# Changing a minibinder against a DUF3830 family protein

The target is a DUF3830 family protein from Candidatus Bathyarchaeota archaeon.

Target sequence: MAPVDVPLAMAEPSGKEIEIQIGDVVFTARLLDHKAPKTCAGILSILPYEDITYHQFWSGSGFQIHSPTLKKMAEDYGLWPTANFPDYSENPSIYGCPGDVGFYPVGNGVFISYGKTRFYGPPEGVEPTYIFAEITKDLEKLNEVGRNIGRHGQQTITLREKK

Starting binder sequence: FFLFFSFDPAPVLKSLFFLLFLWRNTDDKEEKSYLKSVMQSIIAEGAHKNPDNEELNKILKEIYEEITQ

The two are predicted to dock like this:
Amino acid sequence: MAPVDVPLAMAEPSGKEIEIQIGDVVFTARLLDHKAPKTCAGILSILPYEDITYHQFWSGSGFQIHSPTLKKMAEDYGLWPTANFPDYSENPSIYGCPGDVGFYPVGNGVFISYGKTRFYGPPEGVEPTYIFAEITKDLEKLNEVGRNIGRHGQQTITLREKK
Amino acid sequence: FFLFFSFDPAPVLKSLFFLLFLWRNTDDKEEKSYLKSVMQSIIAEGAHKNPDNEELNKILKEIYEEITQ
């Protein structure tokens, strides 16, 4: 797939959005494609995408997915761990704030923070996550959804482009 | 949970069997639900990080099926 054709620098985000659905609840996330263009392009290339999400207890208030689909996407778009490829990163952060949606390249996972998060993947330890989207509305509901995943277990998650 | 995700799967299995023992022996619905959630997360991470370990993944699947009945 043509990651070479993805613009690397923009002053402003494109305005593109995705929907993230967990159970009956739908969140809108704004793509940060001005800061994470390859990550955003990779995510868009696999939509619509459905999987099972589970709570990431060891990183804090967040839940994630990983799959062979996400691993292949990461390979196709060159979304590699910062520790192994120090010249590559896209909007990297070791901390997540409520509403942050990121790609964790060490684990090839999509991570959604609903509270305080420090991105941690044993045995690798703390590694940056590429924050590629943000949920800015309904953050109280996001907290409720995230806490429910932690208390009651895995849920179905769907990602789709918002038309 | 640090040792659960090393290249050696024995710590993952040891921790899972301990959690499974607790889960089997608690009557509290909220505690059982939380223990299930923790085990589901460990199982998913273990399977993801050890995709070629057929013996581990068989055990992980068996535990997963028991706790999600």
């Amino acid at each position: 797939m043509a990651p070479v054709d993805v613009p690397l620098a923009m002053a402003e985000p494109s305005g593109k959005e995705i929907e993230i659905q967990i159970g009956d609840v739908v969140f809108t996330a704004r793509l940060l494609d001005h800061k994470a263009p390859k990550t955003c392009a990779g995510i868009l290339s696999i939509l619509p995408y459905e999987d099972i999400t589970y709570h990431q207890f060891w990183s804090g208030s967040g839940f994630q997915i990983h799959s062979p689909t996400l691993k292949k996407m990461a390979e196709d778009y060159g979304l590699w761990p910062t520790a192994n490829f120090p010249d590559y990163s896209e909007n990297p952060s070791i901390y997540g704030c409520p509403g942050d949606v990121g790609f964790y390249p060490v684990g090839n996972g999509v991570f959604i923070s609903y509270g305080k998060t420090r991105f941690y993947g044993p045995p690798e330890g703390v590694e940056p996550t590429y924050i590629f989207a943000e949920i800015t509305k309904d953050l109280e509901k996001l907290n409720e959804v995230g806490r429910n995943i932690g208390r009651h277990g895995q849920q179905t998650i769907t990602l789709r482009e918002k038309k | 949970f640090f040792l659960f995700f090393s290249f050696d799967p024995a710590p993952v299995l040891k921790s899972l069997f301990f959690l499974l023992f607790l889960w089997r022996n608690t009557d509290d619905k909220e505690e059982k639900s939380y223990l299930k959630s923790v085990m589901q997360s460990i199982i998913a991470e273990g399977a993801h990080k050890n995709p070629d370990n057929e013996e581990l993944n068989k055990i992980l699947k068996e535990i997963y099926e028991e706790i999600t009945q």

Every structure and outcome here comes from computed predictions of the interface, and none from measurement.

## S33G

What does S33G do to predicted binding? Improvement.

Ser33, in the binder's second helix, hydrogen bonds to the target's His152 and the backbone of Arg151. Glycine gives up both bonds and only grazes Arg151, His152 and Gly153. However, binder Lys36 gains a hydrogen bond to the His152 backbone, and binder Tyr64 packs against the target's Gln154. Removing the side chain may let these neighbors settle closer. This variant becomes the template, the design on which further changes are made.

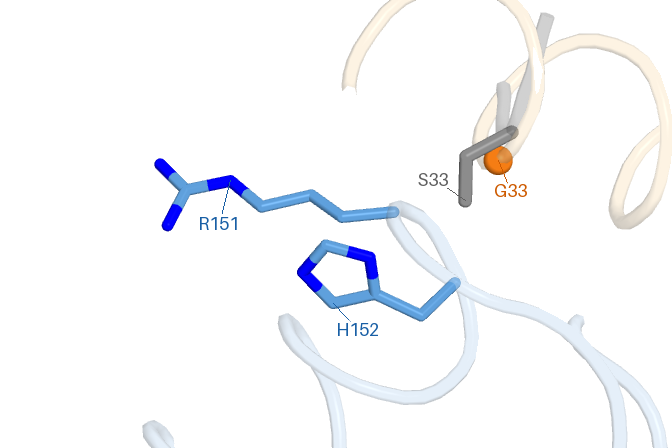
S33G beside target Arg151 and His152, with the old side chain in gray, the new one in orange and target residues in blue. Dashes in these pictures mark polar contacts in a single prediction; the text goes by what most predictions agree on, which may be fewer bonds.

## F1W

Which is predicted to bind more tightly, the F1W variant or the template? Neither; they look equivalent.

Phe1, at the tip of the binder's opening loop, rests against the target's Trp58. The larger tryptophan finds no lasting contact, which suggests that this terminal packing contributes little. The template keeps Phe1.

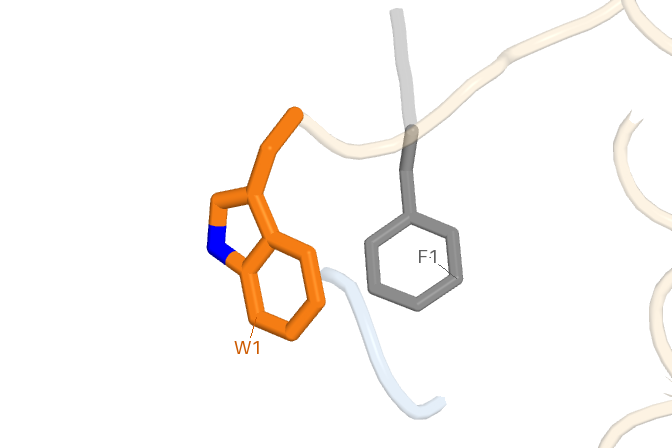
F1W, with the old binder laid onto the new pose and no target residue close enough to draw.

## F5L

Is F5L bad news for binding? No, the prediction is neutral news.

In the same loop, Phe5 lies against the target's Trp58 and Pro122. Leucine is still hydrophobic but smaller, and reaches only Pro122. An aromatic ring seems dispensable here, and the template stays as it is.

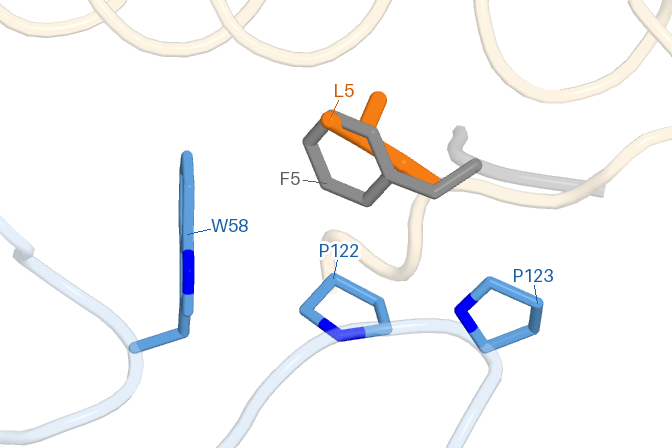
F5L with target Trp58, Pro122 and Pro123.

## S37M

Does S37M damage binding to the target? It does; predicted binding suffers badly.

Ser37, in the second helix, sits against the target's Phe57 and hydrogen bonds to the backbone of Ile149 and Gly150. With methionine, the model cannot place the binder reliably. A short hydroxyl side chain suits such a close approach to a backbone, whereas methionine probably needs too much room and cannot replace those bonds. Ser37 stays.

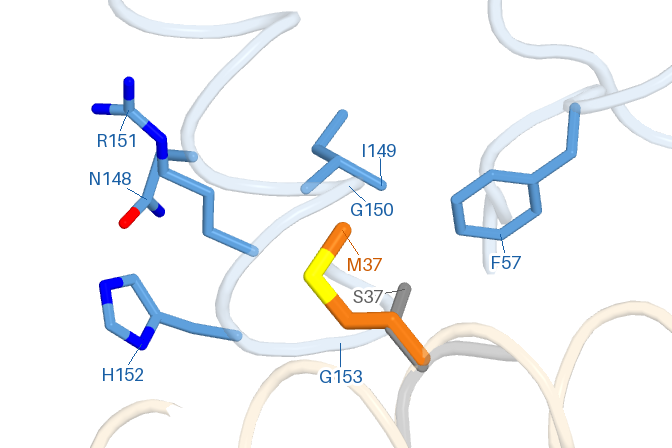
S37M laid onto the earlier design's pose, with target Phe57 and the stretch from Asn148 to Gly153.

## G33F and Q40E

With G33F and Q40E together, is binding tightened or loosened? Greatly loosened, by the look of the prediction.

In the template, Gly33 skims the target's Arg151 to Gly153, while Gln40, two turns along the helix, packs against target Gln154 and hydrogen bonds to its backbone. The variant has no dependable bound arrangement. Phenylalanine could crowd the first site and glutamate could upset the bond at the second, but this pair alone cannot separate the effects. Neither change is kept.

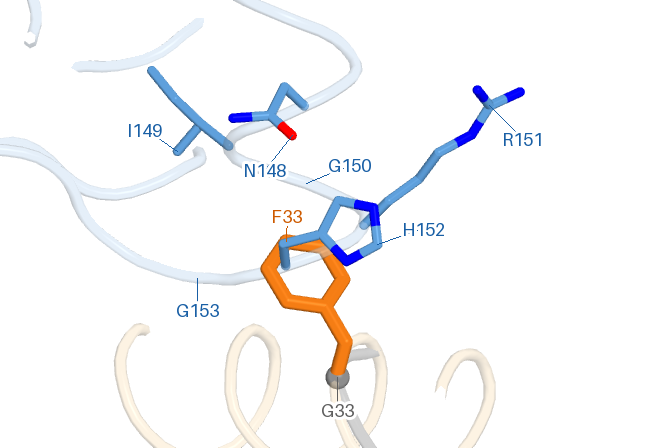
G33F laid onto the earlier design's pose, with target Asn148 to Gly153.

## H48F and K49Y

Could H48F with K49Y cost the binder some of its grip? No, the modelled grip stays about as before.

Further along the second helix, His48 packs against the target's His66 and hydrogen bonds to both it and the Gly107 backbone. Lys49 bonds to the backbone of target Pro122 and forms a salt bridge with Glu124. These polar links give way to packing: Phe48 against His66 and Ser67, and Tyr49 against His66 and Gly107. The added aromatic contact may offset the lost bonds. The template is unchanged.

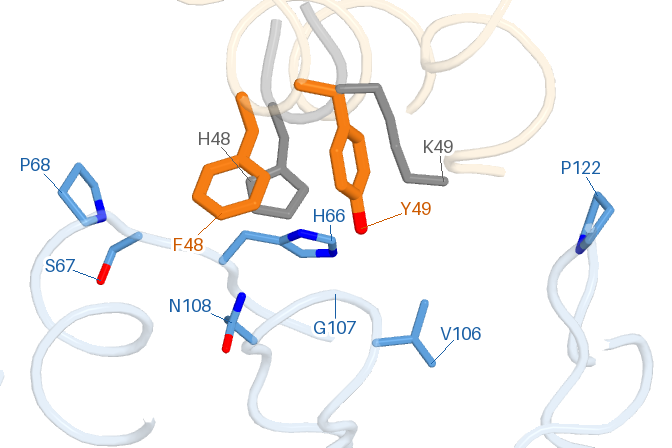
H48F and K49Y near target His66, Ser67, Gly107 and Pro122.

## Q40E

What verdict describes the predicted effect of Q40E alone? Decline, and a steep one.

Binder Gln40 bonds to the backbone of target Gln154, and swapping it for glutamate leaves no trustworthy model of the complex. The two side chains are nearly the same size, so chemistry is the likely cause: glutamate adds a negative charge and lacks the amide's hydrogen bond donor. This change is enough to account for the earlier result with G33F, whose own effect remains unknown. Gln40 stays.

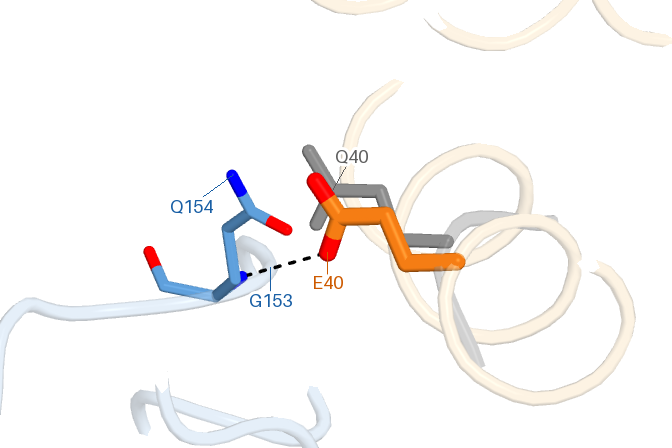
Q40E with target Gly153 and Gln154.

## F1Y and Q40F

Between the template and a variant with F1Y and Q40F, which is expected to bind more tightly? The template, by a wide margin.

The template has Phe1 against target Trp58 and Gln40 bonded to the Gln154 backbone, while the variant cannot be positioned with any certainty. Position 1 tolerates tryptophan, so suspicion falls on Phe40, whose ring cannot make that hydrogen bond. This is an inference, since the changes come together. Both are dropped.

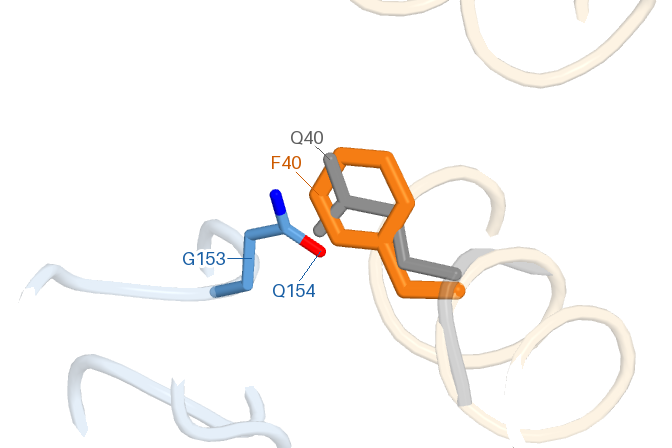
Q40F laid onto the earlier design's pose, with target Gly153 and Gln154.

## P11N

Does P11N spell trouble for binding? No, it is good news: predicted binding rises.

Position 11, in the binder's first helix, makes no persistent target contact as either proline or asparagine. The new contacts appear in the loop before it, where binder Phe4 now packs against target Trp58, and Phe7 against Trp58 and Pro122. Releasing proline's backbone constraint may let the loop lie better on this hydrophobic patch. The variant becomes the template.

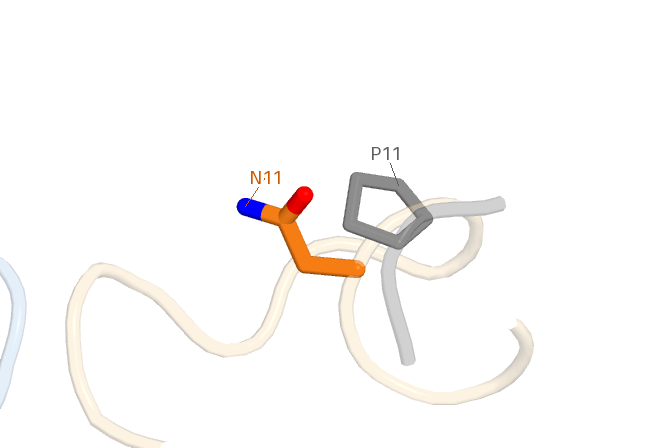
P11N, with no target residue close enough to draw.

## H48W and Y64Q

Do H48W and Y64Q together harm binding? They don't; binding is predicted to improve.

Trp48 loses the histidine's hydrogen bond to target His66 but keeps one to the Gly107 backbone, and its packing spreads from His66 to Ser67 and Pro68. Tryptophan plausibly suits this spot by combining a broad ring with an NH donor. In the binder's third helix, Tyr64 hydrogen bonds to target Gln154, which Gln64 only brushes. Neither change is tested alone, so the gain belongs to the pair, and both enter the template.

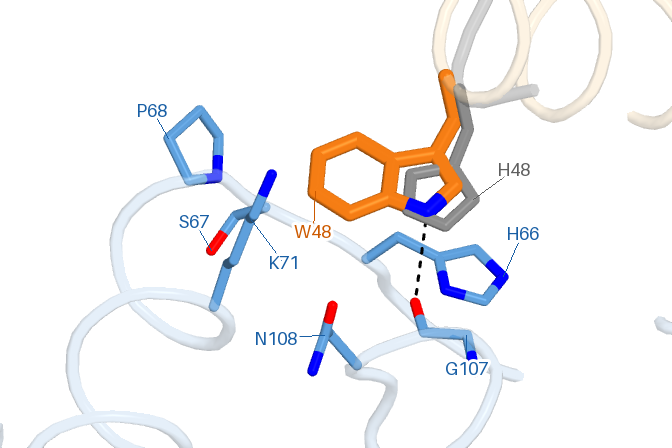
H48W with target His66, Ser67, Pro68 and Gly107.

## S37K

Does S37K tighten or loosen binding? It loosens it sharply, according to the model.

Binder Ser37 now nestles against target Phe57 and Gly150, still bonding to the backbone of Ile149 and Gly150. With lysine, no convincing complex emerges. Lysine can donate hydrogen bonds yet fares as poorly as methionine, which points to their shared length as the problem. The template keeps serine.

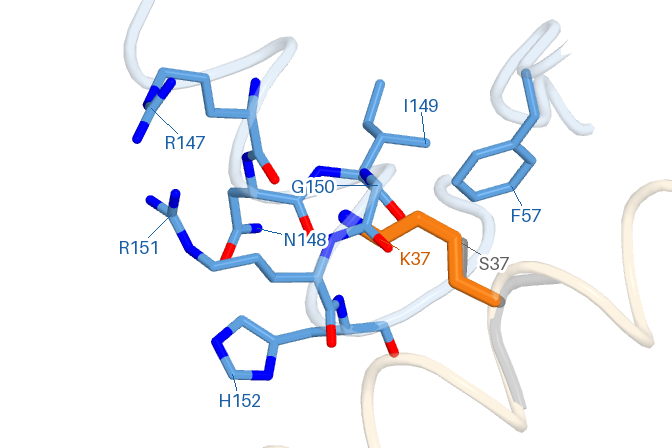
S37K laid onto the earlier design's pose, with target Phe57 and Arg147 to His152.

## K49N

Might K49N weaken the binder's hold? No, the computed hold is much the same.

Binder Lys49 reaches the target's Pro122 backbone and Glu124, whereas the shorter, uncharged asparagine makes no regular contact. Those links appear to add little, perhaps because water competes for them. Lys49 remains in the template.

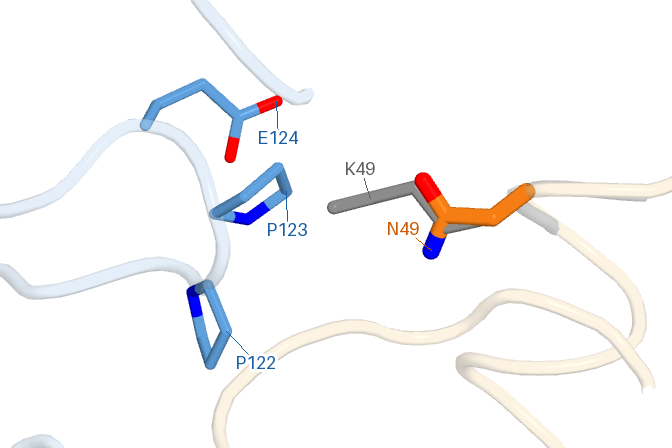
K49N with target Pro122, Pro123 and Glu124.

## E31I and G33S

How do E31I and G33S together affect predicted binding? Improvement.

Position 31, in the second helix, has no stable target contact as glutamate or isoleucine. Serine at 33 replaces glycine's light touch with the original hydrogen bonds to target His152 and the Arg151 backbone. Elsewhere, binder Phe4 gains packing against target Phe57, while Ser37 loses its packing against Phe57 and Gly150.

Since removing this serine helps in the starting design, its return cannot simply take the credit. Ile31 may act indirectly, or the intervening changes may alter what suits position 33; the contacts do not settle it. Both changes join the template.

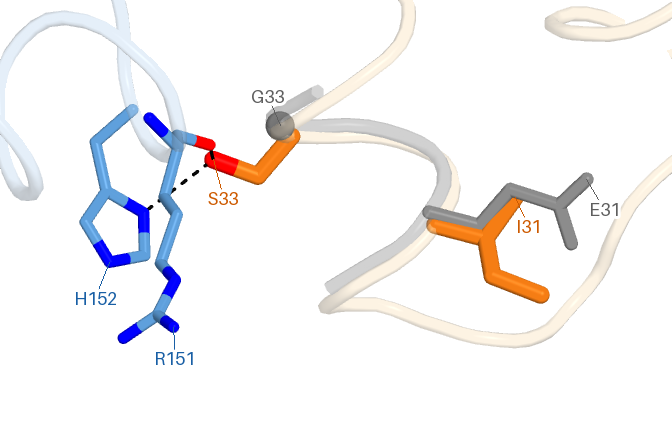
G33S and E31I, with target Arg151 and His152.

## V38I

Which has the tighter predicted binding, the template or the V38I variant? Neither; they come out about level.

Val38, in the second helix, leans on the target's Phe57, and isoleucine does likewise. Either branched hydrophobic side chain seems to serve, with no evident benefit from the extra carbon. Val38 stays.

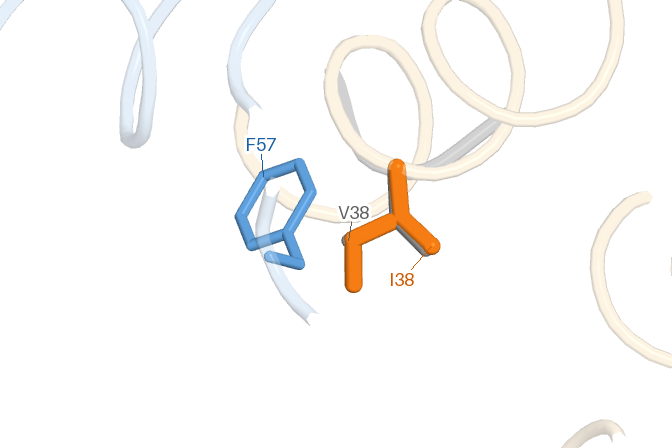
V38I with target Phe57.

## Q40Y

Is Q40Y bad news for the interface? Yes, predicted binding suffers heavily.

Tyr40 still packs against target Gln154 but lacks the glutamine's hydrogen bond to its backbone. Binder Ser37 gains a bond to the target's Gly153 backbone, while Lys36 loses its bond to the His152 backbone. Together with the glutamate and phenylalanine variants, this suggests that position 40 needs a well-placed neutral amide, for which packing is no substitute. The template keeps Gln40.

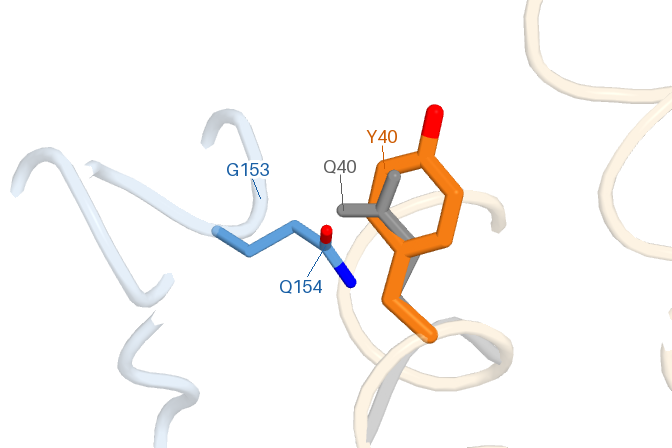
Q40Y with target Gly153 and Gln154.

## F4Y and S41Y

Do F4Y and S41Y together damage binding? They do; modelled binding suffers.

In the opening loop, Phe4 packs against target Phe57 and Trp58, but Tyr4 holds no consistent contact. In the second helix, Ser41 touches the same two rings and bonds to the target's His55 backbone. Tyr41 loses that bond, though it packs against Tyr54, Gln56, Phe57 and Trp58 and hydrogen bonds to Trp58.

Binder Phe7 also comes away from Trp58 and Pro122, and Glu45 shifts its packing from Trp58 to Tyr54. The bulky Tyr41 may displace the loop, although the new hydroxyl at position 4 could also be responsible. Neither change is kept.

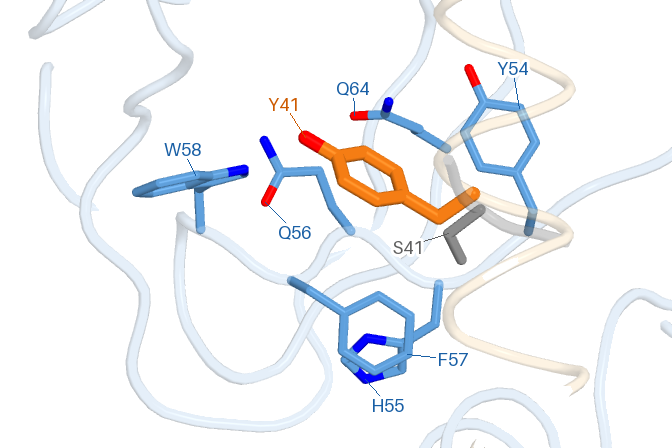
S41Y with target Tyr54, His55, Gln56, Phe57 and Trp58.

## The overall best design

The best design carries P11N, E31I, H48W and Y64Q, with position 33 back at serine. It is predicted to bind far better than the starting design, and its interface is modelled with confidence.

Final binder sequence: FFLFFSFDPANVLKSLFFLLFLWRNTDDKEIKSYLKSVMQSIIAEGAWKNPDNEELNKILKEIQEEITQ

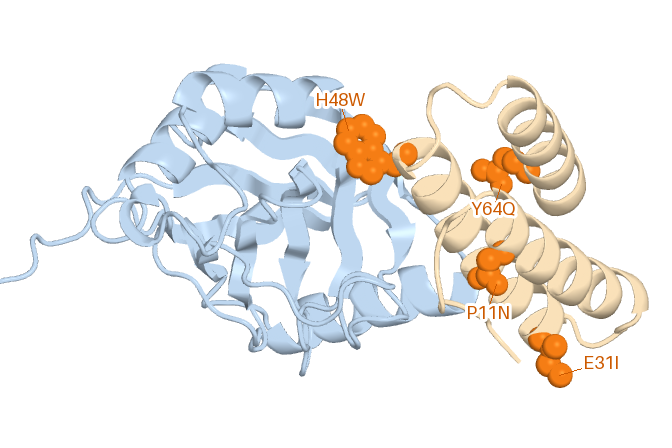
The whole final complex, with the target in pale blue, the binder in pale orange and side chains that differ from the start as orange spheres.

## What this target wants from a binder

The predictions favor a helix that hydrogen bonds closely to the target's backbone. They call for a small serine at binder position 37, facing Ile149 and Gly150, and a neutral glutamine at 40, facing Gln154. Ser33, Lys36 and Ser41 add further backbone bonds, though glycine also works at 33. Binder Glu45, never varied, bonds to target Tyr54 and His66.

They also favor hydrophobic cover for the target's Phe57 and Trp58, supplied by binder Phe4, Phe7, Tyr34 and either valine or isoleucine at 38. Replacing Pro11 with asparagine appears to help the loop provide it. Tryptophan at 48, adopted together with Gln64, spans target His66 to Pro68. Binder positions 1, 5 and 49 tolerate the single changes tried.

Above all, the predictions argue against long side chains at 37 and acidic or aromatic ones at 40, and more tentatively against tyrosines at 4 and 41 together.